Scientist: What is the target?

Colleague: A siderophore-interacting protein from Clostridium, possibly just one domain of it. The site is a largely helical, highly charged surface with an adjoining loop.

Scientist: The target sequence is: MDKELFRKTEGALYNYKTLIAEVENLKIAIAEEKKEYKGCSAITYEEKTAPTNKFNSTVENEVMTKDKQLSRLNEELEIKQLSIQRIENALEPLVDREKEIVELKYFKKLKTWEMVGERVNLSGDYCRNLGKDIIERVSKILFIEKCI

The starting binder, a 94-residue minibinder, is: DFEDEVVELENDDVIITVRKIGFEDEDDDDYFEMFNMKGRNKEDDDSFFFAIVWYEVGDDGEKKVFFYFDDVVNIDEEDLKEAKELFKEWVEER

Backbone model:
């Protein structure tokens, strides 16, 4: 197995809990931006009394900047939600013991395979070797384009 | 317990946030640390990129740095190169 593909797969699993937290924070940021955008639009209508391009340009730029920020936040949210879904899809075929090993090693981030082994009543070396098998199988689903 | 580590790095053009996500098993001879890296062009609010990045320490103590960009939006190749250099320089001083 390609070493870089192995590390990328581990990275995706290690990053899973961070992705979950980031998605929740993006939802909050989007909600806050929507409230600010609504208020800004109301101000824009009431301040159009002067025929100067500088005044209109400043107000229009502020509204366009808010639209771009909301669009970026939504795009980032969608990308991260897809990444989470791909990881969960790749974990679906694993049996319960294998899912537990992923949880302990990559989501809870226990420092050693010995610690993982203690939790599941297996040797650390056995868990390490099973972990390599798990990563190989997960990588083939997670990065399907690399295997076809 | 895993300790969260987050650092912000920047130059004139780009800003990146690097968060530690993974590490070497203490029982292994090899040492590596793994991070997510996200960033943007400082003058373009529409820009962003997201990568998994890591380094490994070789037998001679030299650090080898690896990048996997998962997503890149409105970022040109020169900005990506600058982001890589920020991370490489940070790793070297670590």
């Amino acid at each position: 197995m390609d070493k870089e593909l192995f590390r990328k797969t581990e990275g995706a699993l290690y990053n899973y809990k961070t992705l979950i937290a980031e998605v929740e924070n993006l939802k909050i940021a989007i909600a806050e931006e929507k409230k600010e955008y609504k208020g800004c639009s109301a101000i824009t209508y009431e301040e159009k009394t002067a025929p100067t391009n500088k005044f209109n340009s400043t107000v229009e730029n502020e509204v366009m900047t808010k639209d771009k920020q909301l669009s970026r936040l939504n795009e980032e949210l969608e990308i991260k939600q897809l990444s989470i879904q791909r990881i969960e899809n790749a974990l679906e075929p694993l049996v319960d013991r294998e899912k537990e090993i992923v949880e302990l090693k990559y989501f809870k981030k226990l420092k050693t395979w010995e610690m993982v082994g203690e939790r599941v009543n297996l040797s650390g070396d056995y868990c390490r070797n099973l972990g390599k098998d798990i990563i190989e199988r997960v990588s083939k689903i997670l990065f399907i384009e690399k295997c076809i | 317990d895993f300790e969260d580590e987050v650092v912000e790095l920047e130059n004139d053009d780009v800003i990146i946030t690097v968060r530690k996500i993974g590490f070497e098993d203490e029982d292994d001879d090899d040492y590596f640390e793994m991070f997510n890296m996200k960033g943007r062009n400082k003058e373009d609010d529409d820009s962003f990129f997201f990568a998994i990045v890591w380094y490994e320490v070789g037998d001679d103590g030299e650090k080898k740095v690896f990048f996997y960009f998962d997503d890149v939006v409105n970022i040109d190749e020169e900005d990506l190169k600058e982001a890589k250099e920020l991370f490489k320089e940070w790793v070297e001083e670590r």

Colleague: All structures and binding effects here are model predictions, not experimental findings. The binder lays its strands across the target's helices. Each candidate is compared with the parent, the best design so far.

Scientist: What about swapping binder aspartate 25 to glutamate and asparagine 36 to serine?

Colleague: That is predicted to be very damaging. In a binder loop, Asp25 hydrogen-bonds to target Trp113 and pairs with Arg128; the longer glutamate holds neither. On strand 3, serine loses Asn36's hydrogen bond to target Asn15. Both positions may depend on reach.

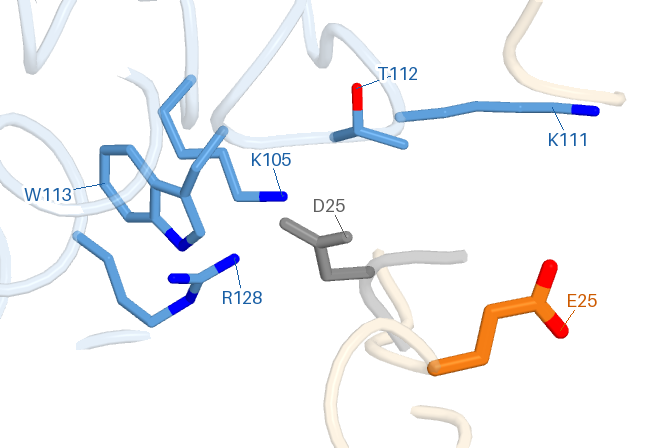
Aspartate 25 to glutamate near target Trp113 and Arg128, with the old side chain gray, the new orange and target residues blue. Dashes in these pictures mark polar contacts in a single prediction; the text goes by what most predictions agree on, which may be fewer bonds.

Scientist: Aspartate 1 to serine, methionine 34 to histidine and glutamate 56 to histidine?

Colleague: They are predicted to destabilize the complex greatly. His34 shifts from methionine's place on target Arg7 and Gly11 to Glu10 and Tyr14. On strand 4, His56 loses glutamate's salt bridges to target Lys3 and Arg7, a plausible cost. Position 1 hardly participates either way.

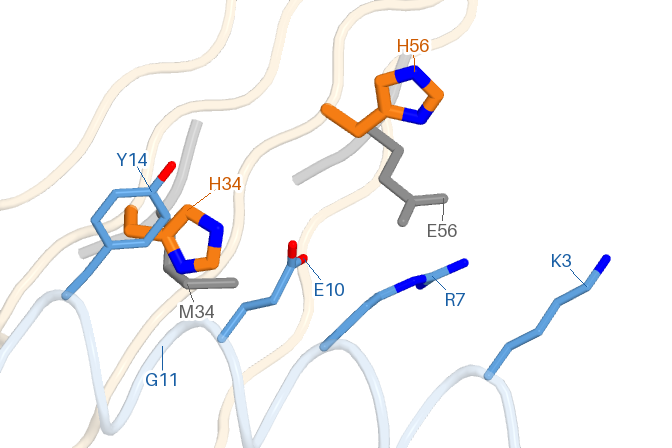
Methionine 34 to histidine and glutamate 56 to histidine, with target Lys3, Arg7 and Tyr14.

Scientist: Isoleucine 21 to leucine, with aspartates 28 and 46 each to serine?

Colleague: The candidate is predicted to be severely damaging. On strand 2, Leu21 keeps target Tyr14 and Asn15 but loses Gly11, perhaps because it branches differently. Ser46 gives up a salt bridge to target Lys68, while position 28 stays uninvolved.

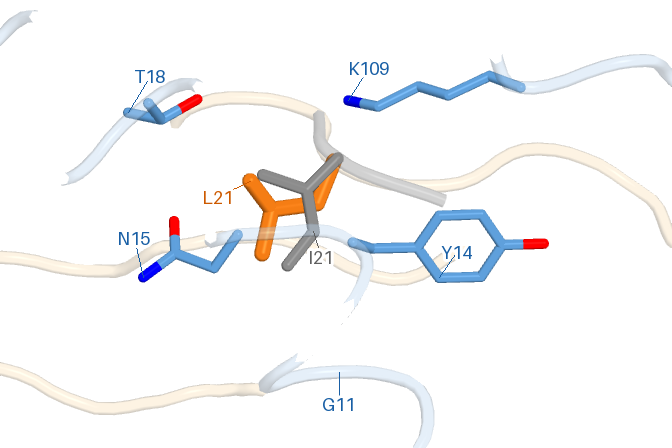
Isoleucine 21 to leucine beside target Gly11, Tyr14 and Asn15.

Scientist: Phenylalanine 48 to serine and glutamate 56 to arginine?

Colleague: A large destabilization is predicted. Phe48, on strand 4, lies across target Arg72, Glu75, Glu76 and Ile79, a patch serine cannot cover. Arg56 replaces two salt bridges with a positive charge near target Lys3. Either could be costly.

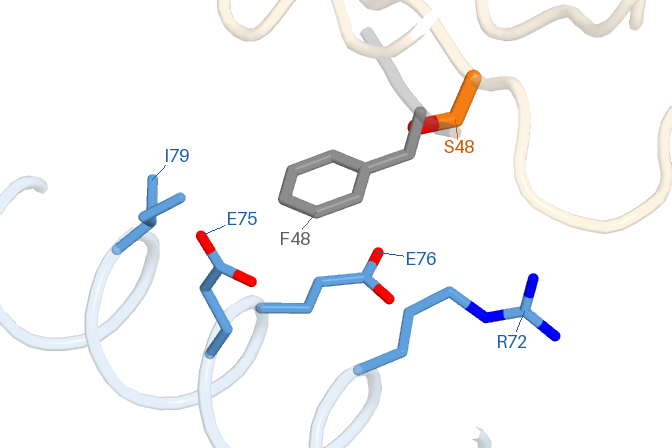
Phenylalanine 48 to serine, with target Arg72, Glu75, Glu76 and Ile79.

Scientist: Lysine 38 to arginine, aspartate 46 to alanine and glutamate 56 to methionine?

Colleague: These are predicted to be damaging. Arg38 preserves the salt bridge to target Glu22. Ala46 still touches target Lys68 and Met56 grazes Arg7, but neither offers the negative charge those partners probably favor.

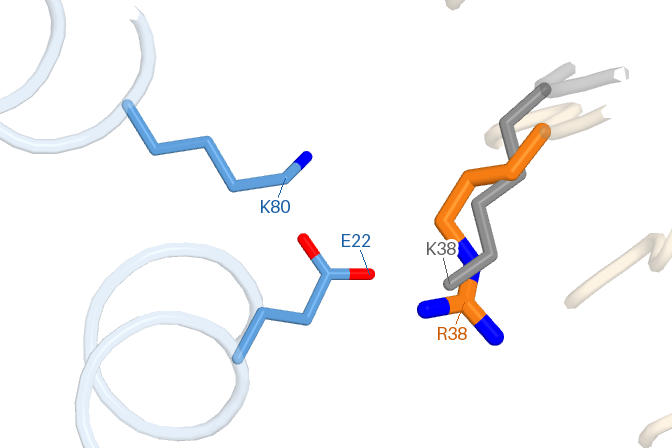
Lysine 38 to arginine near target Glu22 and Lys80.

Scientist: Phenylalanines 23 and 32 each to tyrosine, and tyrosine 68 to phenylalanine?

Colleague: They are predicted to be tolerated, with essentially no change, so the parent stays. The rings keep their target partners: 23 on Lys109 and Lys111, 32 on Arg7, and 68 on Lys8 and Phe143. Tyr23 adds hydrogen bonds to the target loop's backbone, without net benefit.

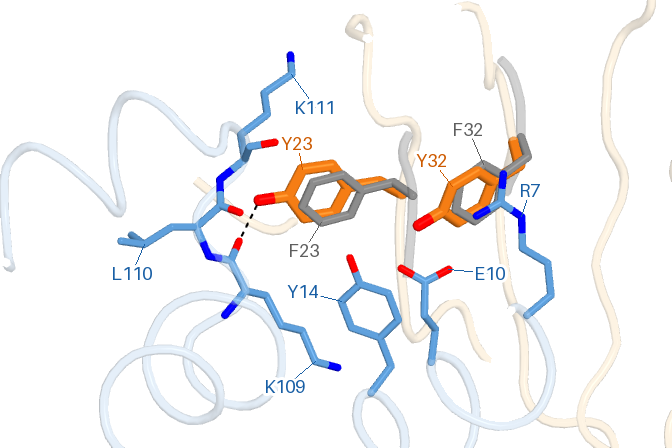
Phenylalanines 23 and 32 to tyrosine, with target Arg7, Lys109 and Lys111.

Scientist: Lysine 38 to histidine, phenylalanine 50 to valine and isoleucine 52 to histidine?

Colleague: This set is predicted to destabilize the complex sharply. His38 loses the salt bridge to target Glu22, and Val50 loses an already faint contact. His52 keeps target Gly11 but leaves Asn15, as does binder Asn36. A polar ring may fit poorly where isoleucine packed.

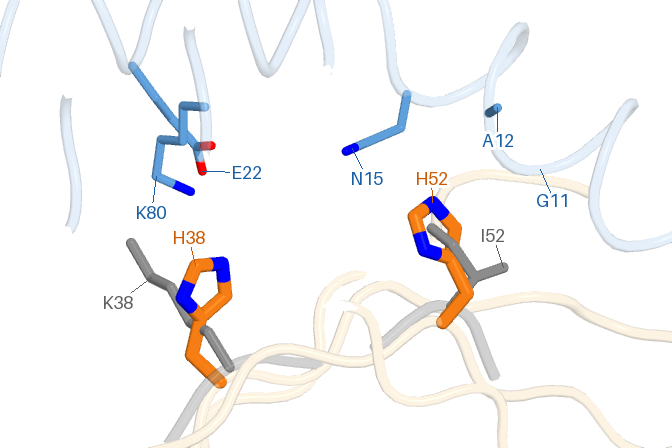
Isoleucine 52 and lysine 38 to histidine, with target Gly11, Asn15 and Glu22.

Scientist: Isoleucine 21 to tyrosine, aspartate 25 to glutamine and glutamate 26 to phenylalanine?

Colleague: Heavy damage is predicted, and the binder's placement becomes too uncertain to read contacts. Tyrosine may crowd isoleucine's spot against target Gly11, Tyr14 and Asn15, and the loop also sheds two negative charges.

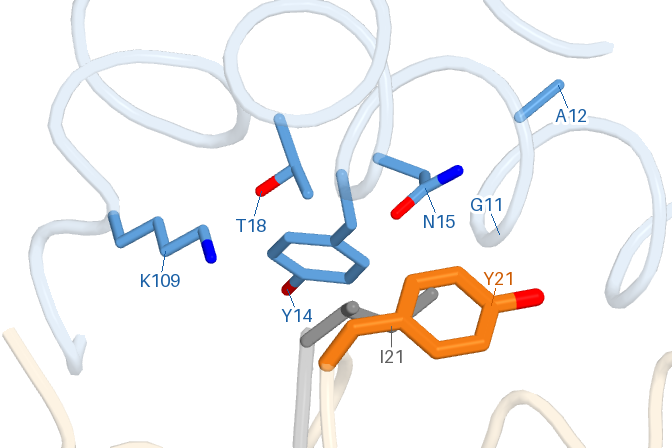
Isoleucine 21 to tyrosine, with target Gly11, Tyr14 and Asn15.

Scientist: Methionine 34 to asparagine and tyrosine 68 to methionine?

Colleague: The pair is predicted to destabilize the complex. Asn34 only brushes the target around Arg7 and Gly11, where methionine packed, suggesting it is too short or polar. Met68, on strand 5, retains target Lys8 and Phe143.

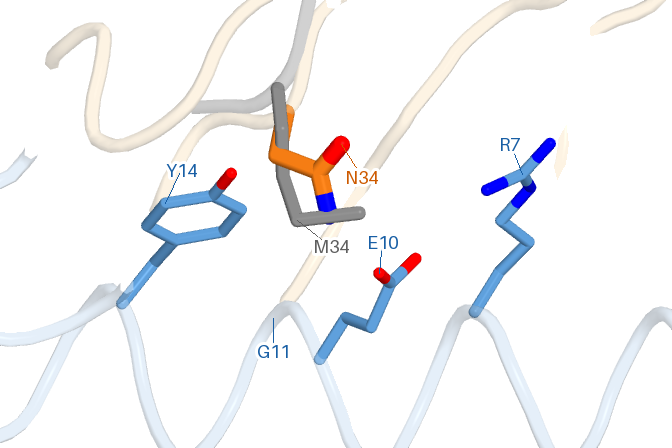
Methionine 34 to asparagine near target Arg7, Glu10, Gly11 and Tyr14.

Scientist: Isoleucine 21 to glutamine, tryptophan 54 to arginine and tyrosine 68 to aspartate?

Colleague: That is predicted to be highly damaging, with no reliable binding arrangement. Three packing residues turn polar or charged. Trp54 normally covers target Glu4, Arg7 and Lys8, where arginine could meet repulsion.

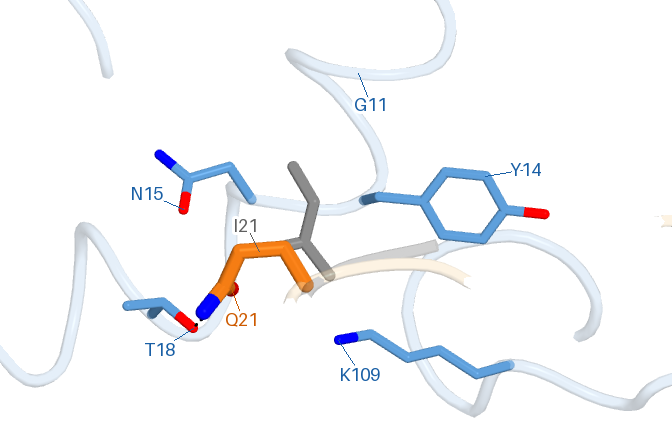
Isoleucine 21 to glutamine, with target Gly11, Tyr14 and Asn15.

Scientist: Phenylalanine 2 to valine, phenylalanine 23 to leucine and phenylalanine 66 to valine?

Colleague: Destabilization is predicted. Val2 still meets target Lys109, but Leu23 keeps only Lys111, and Val66 scarcely reaches Glu4. Broad rings probably cover these long side chains better.

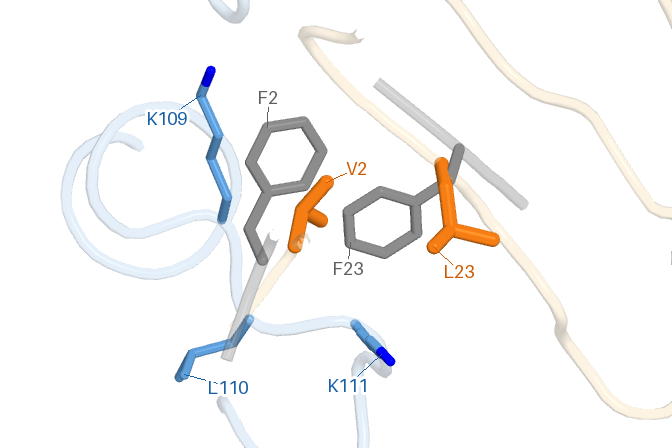
Phenylalanine 23 to leucine and phenylalanine 2 to valine, with target Lys109 and Lys111.

Scientist: Asparagine 36 to lysine, aspartate 45 to tryptophan and isoleucine 52 to methionine?

Colleague: They are predicted to be very damaging. Lys36 touches target Asn15 without the hydrogen bond, and Met52 trades Asn15 for Lys8. The binder's backbone at 45 also loses its hydrogen bond to target Arg72.

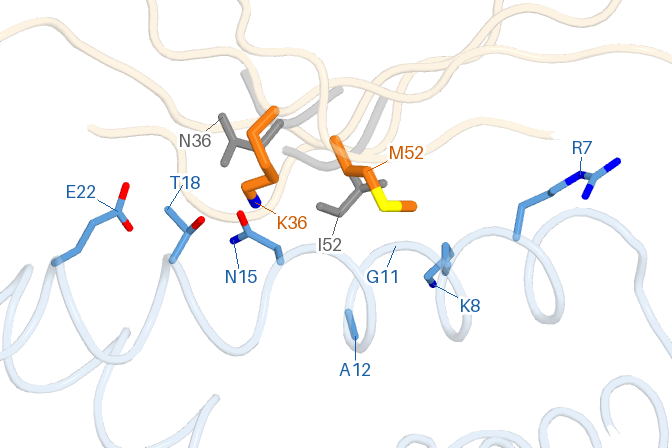
Isoleucine 52 to methionine and asparagine 36 to lysine, with target Lys8, Gly11 and Asn15.

Scientist: Phenylalanine 32 to tyrosine, methionine 34 to phenylalanine and lysine 38 to tyrosine?

Colleague: These strand 3 swaps are predicted to stabilize the complex, and all enter the new parent. Phe34 extends methionine's packing on target Arg7 and Gly11 to Glu10 and Tyr14. Tyr32 adds a hydrogen bond to Arg7. Tyr38 trades the Glu22 salt bridge for a hydrogen bond to target Glu76, removing a positive charge near Lys80. Broader coverage may help, though no swap is isolated. Binder Asp25 meanwhile loses its bond to target Trp113.

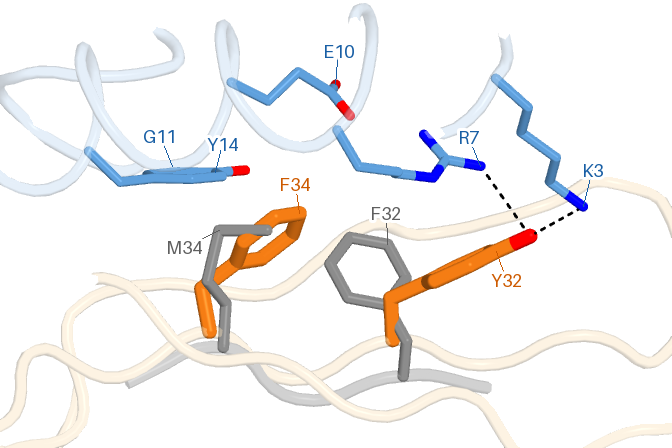
Methionine 34 to phenylalanine and phenylalanine 32 to tyrosine, with target Arg7, Glu10, Gly11 and Tyr14.

Scientist: On that parent, glutamate 24 to aspartate and aspartate 25 to proline?

Colleague: The pair is predicted to be advantageous and is carried forward. The shorter Asp24 avoids glutamate's close approach to target Glu10. Asp25 had only grazed the target, whereas Pro25 rests against Lys105 and Trp113. Binder Asp27 gains hydrogen bonds to the target backbone at Trp113 and Glu114, so proline may be shaping the loop.

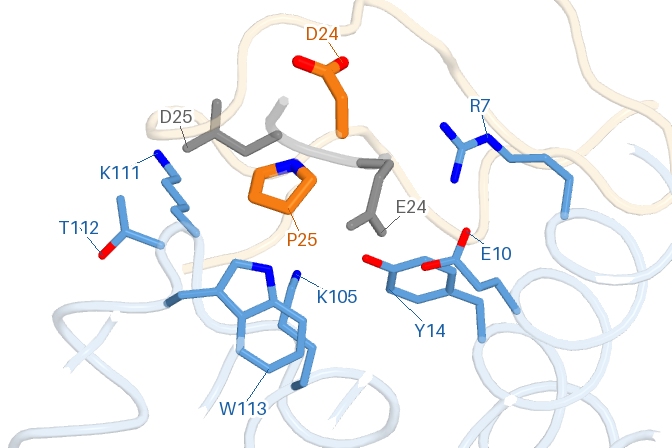
Aspartate 25 to proline and glutamate 24 to aspartate, with target Glu10, Lys105 and Trp113.

Scientist: Phenylalanine 49 to glutamine and valine 73 to tyrosine?

Colleague: This candidate is predicted to be damaging. Gln49 gains a hydrogen bond to target Glu22, but Tyr73 moves from valine's partner, target Glu75, to Glu76. Binder Tyr38 loses its hold there, so the tyrosines may compete.

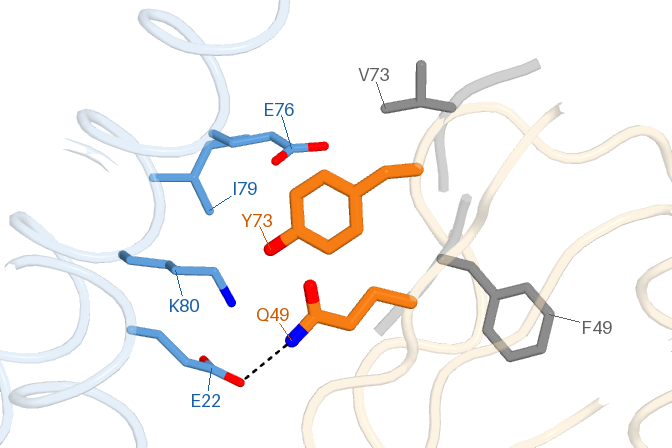
Valine 73 to tyrosine and phenylalanine 49 to glutamine near target Glu22 and Glu76, with the old binder laid onto the new pose.

Scientist: Isoleucine 21 to tyrosine, phenylalanine 23 to histidine and aspartate 27 to methionine?

Colleague: They are predicted to destabilize the complex severely, leaving its geometry uncertain. Two packing residues on strand 2 change, and methionine cannot reproduce Asp27's side-chain hydrogen bonds or its salt bridge to target Arg128.

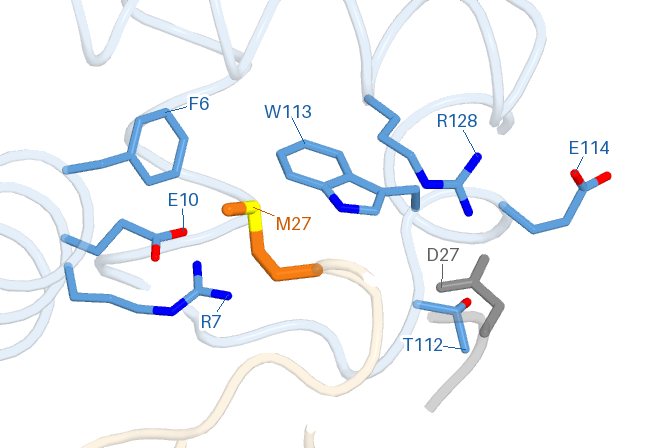
Aspartate 27 to methionine near target Trp113, Glu114 and Arg128, with the variant laid onto the parent's pose.

Scientist: Phenylalanine 23 to glutamate and serine 47 to glutamate?

Colleague: The prediction is that they are damaging. Glu23 forms a salt bridge with target Lys111 but gives up the ring's packing on both lysines, and binder Pro25 loses its contacts. Glu47 finds no steady partner. Charge pairing seems a poor substitute for packing here.

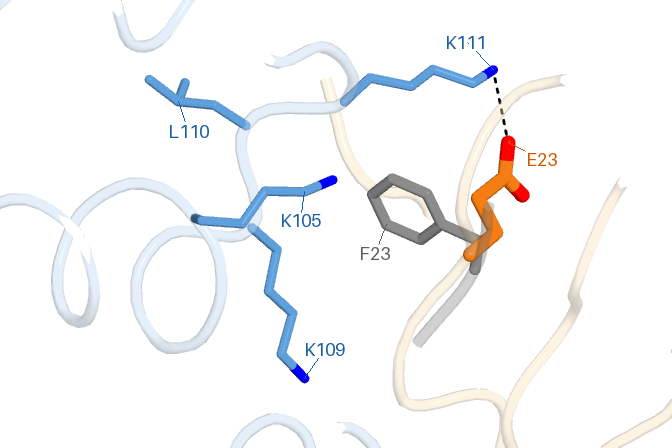
Phenylalanine 23 to glutamate, with target Lys105, Lys109 and Lys111.

Scientist: Which design comes out best?

Colleague: The parent carrying Asp24, Pro25, Tyr32, Phe34 and Tyr38, predicted to bind far better than the start, with a confidently modelled interface: DFEDEVVELENDDVIITVRKIGFDPEDDDDYYEFFNMYGRNKEDDDSFFFAIVWYEVGDDGEKKVFFYFDDVVNIDEEDLKEAKELFKEWVEER

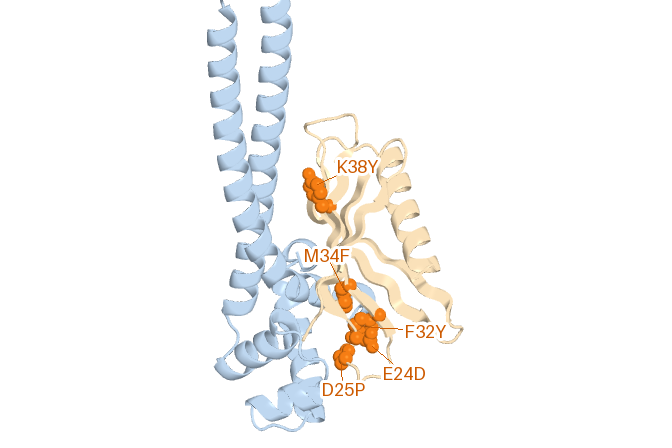
The final complex, target pale blue and binder pale orange, with side chains that differ from the start as orange spheres.

Scientist: So what does this target want from a binder?

Colleague: The predictions favor nonpolar and aromatic surfaces laid over its long, charged side chains, although grouped swaps leave individual contributions uncertain. Binder Ile21, Phe34 and Ile52 cover the helix around target Gly11, Tyr14 and Asn15. Rings at 23, 32, 48, 54 and 68 cover the neighboring patches.

Polar groups appear to need precise placement: Asn36 at target Asn15, Tyr38 at Glu76, Glu56 at Lys3 and Arg7, and Asp27 at Arg128, with Pro25 against Trp113. The predictions argue against shrinking the rings, replacing Ile21 or Ile52, removing the negative charge at 56, or trading broad packing for a single salt bridge.